A nanobody against a CheW-like domain-containing protein

Target, a CheW-like domain-containing protein from Eubacteriales: MNSKSSRELLCITGSEKNYALDLKWIAEIYADVHISPFPCLPPHYIGMYNYKGQIIPVISLEEADARILIIIRCNDCLFAMAVSKEPFIIDQKDVEEIDSLHPDTMSGLWAEQALYQMEGTLVSLLDIQSSVEKMQSMNEKEF

Starting nanobody, numbered sequentially along the chain: QVQLQESGGGLVQAGGSLRLSCAASGNVSSINMMGWYRQAPGKEREFVAAITSGGLRFYADSVKGRFTISRDNAKNTVYLQMNSLKPEDTAVYYCASNFRDYWGQGTQVTVSS

Predicted structure:
């Protein structure tokens, strides 16, 4: 069913691998933004951003200075993913899924649902729904 | 409320060029990025290109090097310059805001061989 599969993904360059997410989760992308730092935020939160009058959390993908915000809408949850390099579009047909068995990683804030290989580079497909649930669960347990 | 109006479609021979325009009106302050999708008969609508208010540009692989997206923020208008057109580019081209929040009515582009 077309609503359950996407051909185009937004790809984000990482330090050890790239990340991708389905365009359906993305509301907007902003470059050259100022992120307001806040004290005592949970891990991986780097600040807050005023998105059209609504203050939303900014969450890092990797620990880096980030000036590009990807605004993500998941059901009623709105937040921003901060990235440091310009993202780009890839077609899912141009990547090869690795039958690697472990799309979910327990080590990070962001859940992964699939792993692809594209010309010698790994691309991890993010599971936005699971990531939101995981972040909410982690915040309750750790704080 | 945002309204998007496309223009510039038409019939062109392969190898030719067309320039599409998309003018935004209404609550335009809510629009950060604008872009283009296309839909050929019997196919799914696919992403073509997008540009943010700050000039960050995105292109589908199938159009890289041939299409150029640009933006006039003062006119709230986005342009798609389409060069080296191929019959495979034949589709209805839709302007969209913030990826998929608002859509125009579409403009037909037909590339004949």
């Amino acid at each position: 069913m077309n609503s359950k599969s996407s051909r185009e993904l937004l790809c984000i360059t990482g330090s050890e691998k790239n990340y991708a997410l389905d365009l359906k989760w993305i509301a907007e992308i902003y470059a050259d933004v100022h992120i307001s730092p806040f004290p005592c935020l949970p891990p991986h939160y780097i600040g807050m951003y005023n998105y059209k009058g609504q203050i939303i959390p900014v969450i890092s993908l990797e620990e880096a200075d980030a000036r590009i915000l990807i605004i993500i809408r998941c059901n009623d949850c709105l937040f921003a993913m901060a990235v440091s390099k310009e993202p780009f579009i890839i077609d899912q047909k141009d990547v090869e899924e690795i039958d690697s068995l472990h799309p979910d990683t327990m080590s990070g804030l962001w859940a992964e649902q699939a792993l692809y290989q594209m010309e010698g580079t790994l691309v991890s497909l993010l599971d936005i729904q699971s990531s939101v649930e995981k972040m909410q669960s982690m915040n309750e347990k750790e704080f | 409320q945002v309204q998007l109006q496309e223009s510039g479609g038409g019939l062109v021979q392969a190898g030719g060029s067309l320039r599409l325009s998309c003018a935004a009106s209404g609550n335009v302050s809510s629009i950060n990025m604008m872009g283009w999708y296309r839909q050929a008969p019997g196919k799914e609508r696919e992403f073509v290109a997008a540009i943010t208010s700050g000039g960050l540009r995105f292109y589908a692989d199938s159009v890289k090097g041939r299409f150029t997206i640009s933006r006039d923020n003062a006119k709230n208008t986005v342009y798609l310059q389409m060069n080296s057109l191929k019959p495979e580019d034949t589709a209805v081209y839709y302007c969209a805001s913030n990826f998929r929040d608002y859509w125009g009515q579409g403009t037909q582009v037909t590339v004949s061989s």

All structures and effects on binding described here are computed predictions, not measurements.

Trial 1. Problem: If M33A were made in the binder's CDR1, would binding suffer? Solution: Yes, predicted binding would suffer greatly. M33 rests against target I29, and with alanine the binder finds no reliable pose. A methyl group is probably too short to cover that hydrophobic residue.

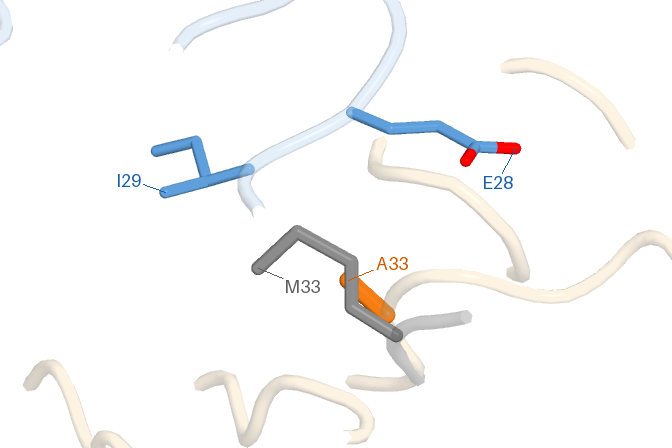
M33A laid onto the earlier pose near target E28 and I29, with the old side chain gray, the new one orange and the target blue. Each close-up shows one of several predicted models, with close polar atoms joined by dashes; some don't hold up in repeat predictions, and the text doesn't count them.

Trial 2. Problem: Quick check on T52I+F99W: gain, loss, or wash? Solution: A predicted loss. In CDR2, T52 only grazes target I29, while F99 in CDR3 nestles against target L23, I26 and I29. The variant's placement is uncertain. Tryptophan may be too bulky for this patch, but T52I could also be responsible.

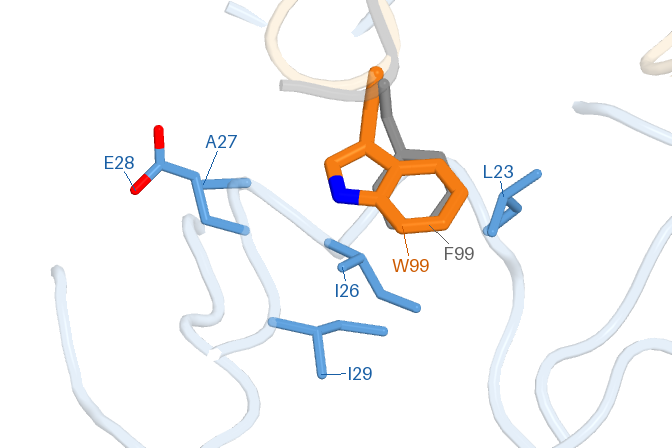
F99W with target L23, I26 and I29.

Trial 3. Problem: Would R100A in CDR3 make this binder worse or better? Solution: Worse, by prediction. R100 has no consistent contact with the target, yet the alanine variant cannot be placed with confidence. The contacts do not explain this.

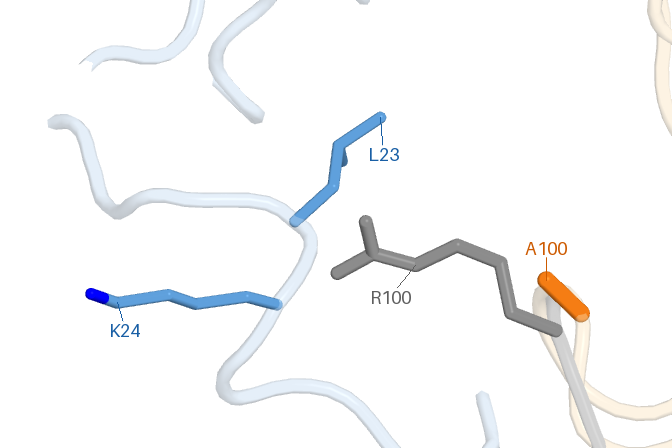
R100A laid onto the earlier pose near target L23 and K24.

Trial 4. Problem: Is the S53R+N98G variant worth pursuing? Solution: Yes, it is predicted to bind better, and it becomes the best design so far. Position 53 in CDR2 makes no lasting contact as either residue. In CDR3, N98 packs against and hydrogen-bonds to target E28, whereas glycine merely brushes target A27 and E28.

Three hydrogen bonds appear elsewhere: binder N32 to the backbone of target I29, the binder's F47 backbone to target E8, and the binder's F99 backbone to that of target A27. Glycine may let CDR3 settle closer to the target strand, though neither mutation is tested alone. Both are carried forward.

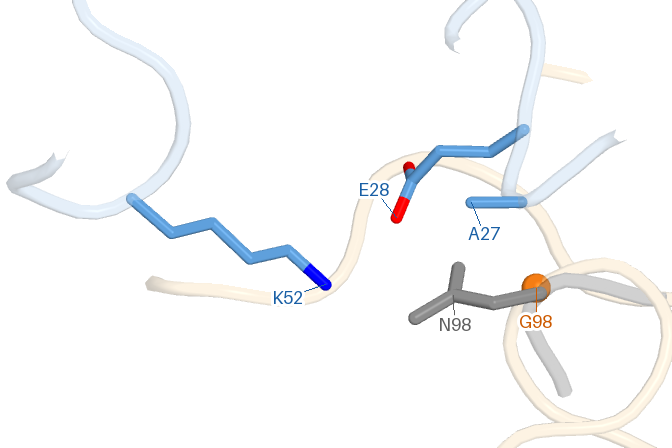
N98G with target A27, E28 and K52.

Trial 5. Problem: If L56V+R100K were made, would binding suffer? Solution: Yes, modelled binding would fall sharply. L56 in CDR2 lies against target E86, but the shorter valine only skims target A31 and E86. R100 now lightly touches target L23 and K24, while lysine holds no regular contact.

The pose shifts. Binder F58 gains packing with target F88 and I89, and binder E46 leaves the like-charged target E8, but binder M33 and F47 lose their packing with target E28 and L23, respectively. Both mutations shorten a side chain, and either could be the cause.

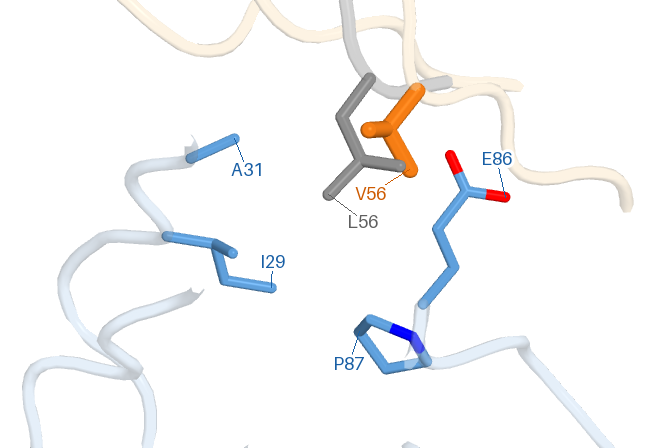
L56V with target A31, E86 and P87.

Trial 6. Problem: T52N+F99V: gain, loss, or wash? Solution: A large predicted loss. T52 has only a glancing contact with target I29. F99 presses against target L23, I26, E28 and I29 and pairs its backbone with target A27. The variant has no dependable pose. Valine probably fills too little of the ring's space, although the effect of T52N cannot be separated out.

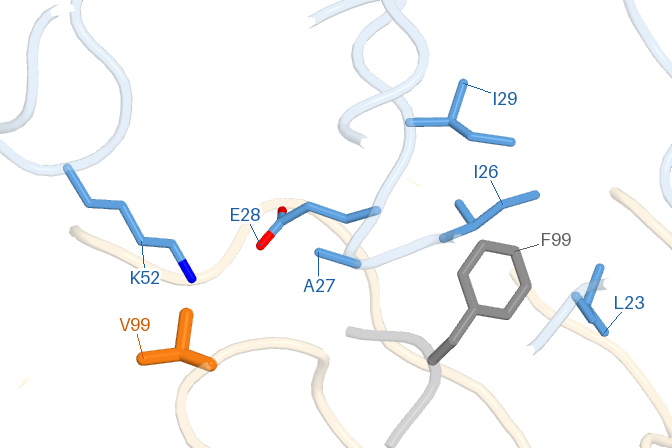
F99V laid onto the earlier pose near target L23, I26, A27 and I29.

Trial 7. Problem: Hypothetically, would F58M+D101R weaken binding or strengthen it? Solution: It is expected to weaken it greatly. F58 in CDR2 sits against target L10, I29 and P87, and D101 in CDR3 forms a salt bridge with target R73. No convincing pose remains. Arginine at 101 would replace attraction with likely repulsion, but this pair alone cannot show which mutation matters.

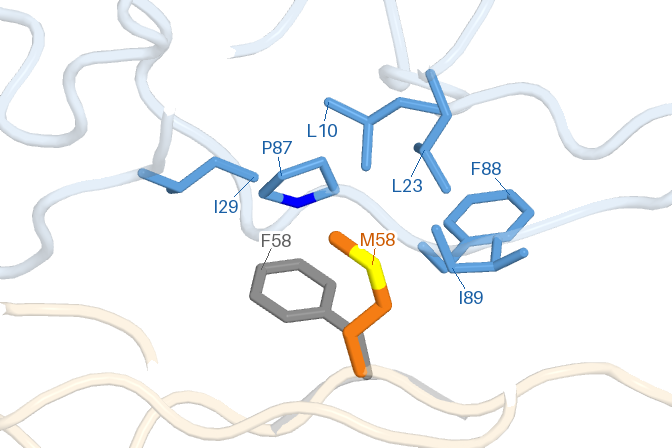
F58M laid onto the earlier pose near target L10, I29 and P87.

Trial 8. Problem: Is L56G worth pursuing for binding? Solution: No, it is predicted to bind far worse. Glycine removes the side chain that leans on target E86, and the model no longer settles on a pose. Together with the valine variant, this suggests that position 56 needs enough length to reach that target loop.

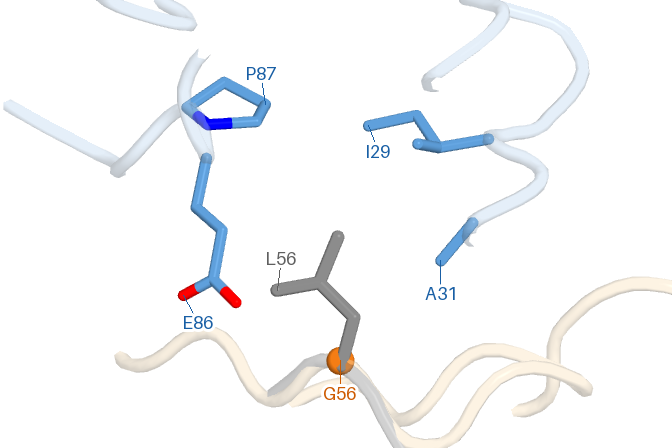
L56G laid onto the earlier pose near target A31, E86 and P87.

Trial 9. Problem: If F58N were made, would binding suffer? Solution: Yes, the predicted drop is large. The ring's contacts with target L10, I29 and P87 give way to an uncertain pose. Those neighbours are nonpolar, so an amide would probably lose water without finding hydrogen-bond partners.

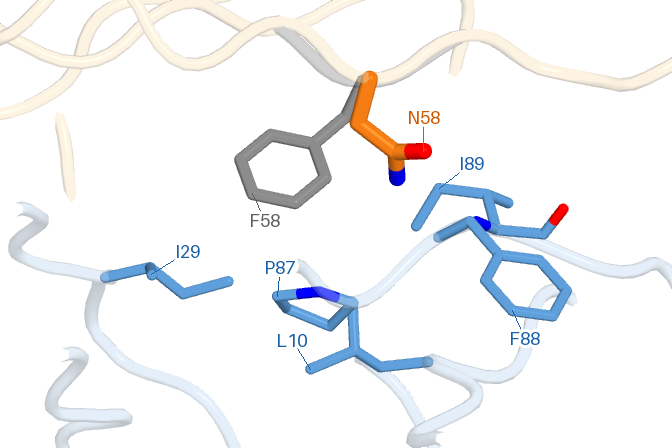
F58N laid onto the earlier pose near target L10, I29 and P87.

Trial 10. Problem: Quick check on F58M alone: gain, loss, or wash? Solution: A large computed loss, again without a reliable pose, so the decline in trial 7 does not require D101R. Methionine is hydrophobic, but its flexible, unbranched chain may fit target L10, I29 and P87 less snugly than the ring does.

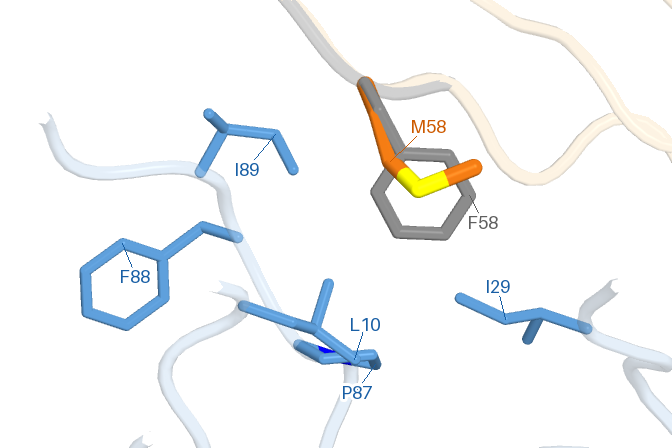
F58M laid onto the earlier pose near target L10, I29 and P87.

Trial 11. Problem: Would N32I+M33N in CDR1 make this binder worse or better? Solution: Far worse, the model predicts. N32 hydrogen-bonds to target E28 and the I29 backbone and lies against target Y30, while M33 covers target E28 and I29. The variant cannot be placed reliably. Isoleucine cannot make those side-chain hydrogen bonds, and asparagine is a poor partner for a hydrophobic surface, so either change could account for it.

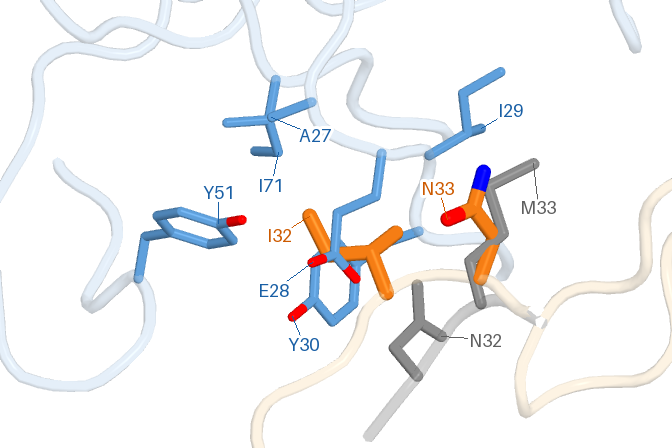
N32I+M33N laid onto the earlier pose near target E28, I29 and Y30.

Trial 12. Problem: Is the F58A variant worth pursuing? Solution: No, its predicted binding is much poorer and its pose is in doubt. Alanine is nonpolar but probably leaves a gap where the ring meets target L10, I29 and P87.

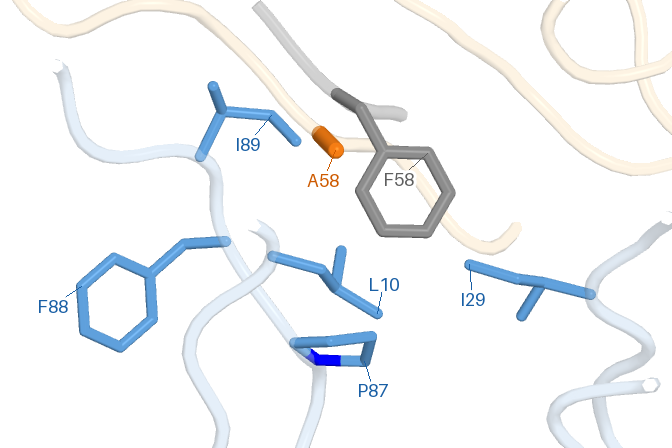
F58A with target L10, I29 and P87.

Trial 13. Problem: If G98H+R100N were made in CDR3, would binding suffer? Solution: Yes, heavily, according to the prediction. G98 just brushes target A27 and E28, and R100 does the same at target L23 and K24. The variant has no settled pose. Histidine may crowd the target strand, but losing R100 is also unfavourable in trial 3.

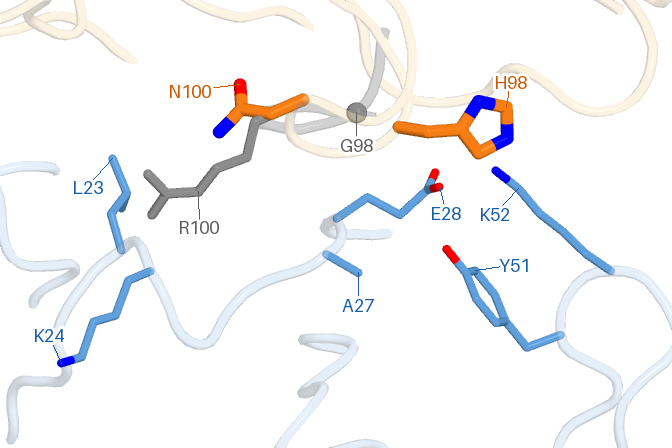
G98H+R100N laid onto the earlier pose near target L23, K24, A27 and E28.

Trial 14. Problem: Y59Q+F99Y: gain, loss, or wash? Solution: A large predicted loss, with no trustworthy pose. Y59 in CDR2 makes only slight contact with target I89, whereas F99 is closely engaged with target L23, I26, E28 and I29. Tyrosine's hydroxyl may not suit this mostly hydrophobic patch, though Y59Q could contribute.

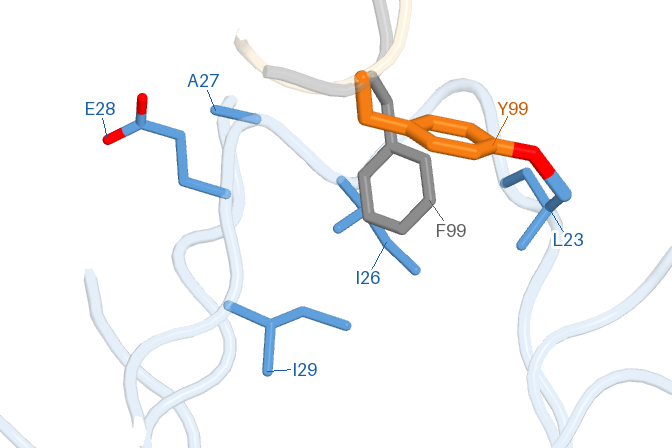
F99Y with target L23, I26, E28 and I29.

Trial 15. Problem: Hypothetically, would N32F+R100Y make binding worse or better? Solution: Much worse, by prediction, and the binder's placement becomes unclear. Phenylalanine cannot supply N32's hydrogen bonds to target E28 and I29, and tyrosine replaces an arginine that grazes target L23 and K24. The lost bonds are a plausible cause, but the two mutations are not separated.

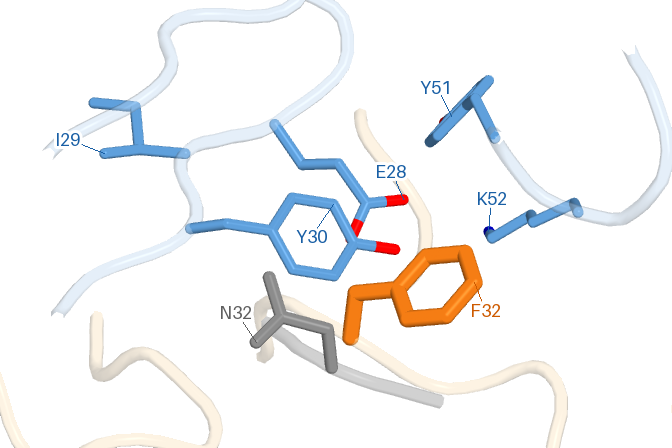
N32F laid onto the earlier pose near target E28, I29 and Y30.

Trial 16. Problem: Is F58L worth pursuing for binding? Solution: Yes, it is predicted to bind better, and it becomes the best design so far. Leucine keeps the packing with target L10 and P87 and gives up target I29, while binder N32 gains packing with target E28. A compact, branched hydrophobe may fit here more comfortably than the ring, while offering the shape, nonpolar character or bulk that methionine, asparagine and alanine respectively lack.

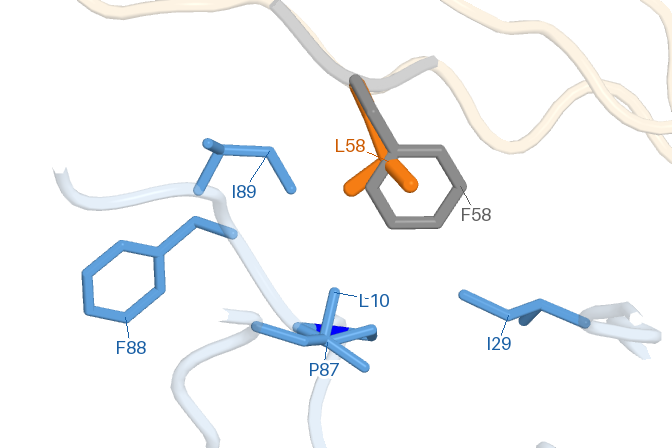
F58L with target L10, I29 and P87.

The best design overall carries S53R+F58L+N98G. It is predicted to bind far better than the start, with moderate confidence in the modelled interface.

Final sequence: QVQLQESGGGLVQAGGSLRLSCAASGNVSSINMMGWYRQAPGKEREFVAAITRGGLRLYADSVKGRFTISRDNAKNTVYLQMNSLKPEDTAVYYCASGFRDYWGQGTQVTVSS

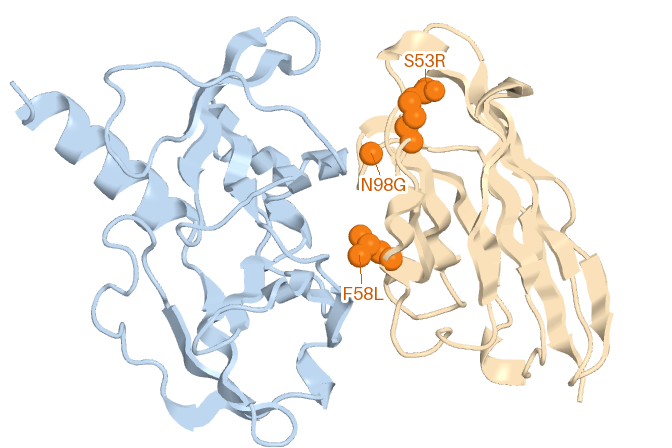
The final complex, with the target pale blue, the binder pale orange and side chains that differ from the start as orange spheres.

What does this target want from a binder? The predictions favour hydrophobic side chains of well-matched size. On the binder, that means leucine at 58 against target L10 and P87, methionine at 33 over target I29, and leucine at 56 reaching target A31, E86 and P87. Phenylalanine at 99 covers target L23, I26 and I29, and the untested framework residue F47 meets target E8, L23 and I89.

They also favour hydrogen bonds along the target's A27–I29 strand, supplied by the binder's N32 side chain and the backbone at 33 and 99. Glycine at 98 is favoured together with arginine at 53, and arginine at 100, beside target K24, appears worth keeping.

The predictions argue against stripping the side chains at 33, 56 or 100, and against methionine, asparagine or alanine at 58. Replacing N32 or F99 also looks unfavourable, although those changes are only tested in pairs.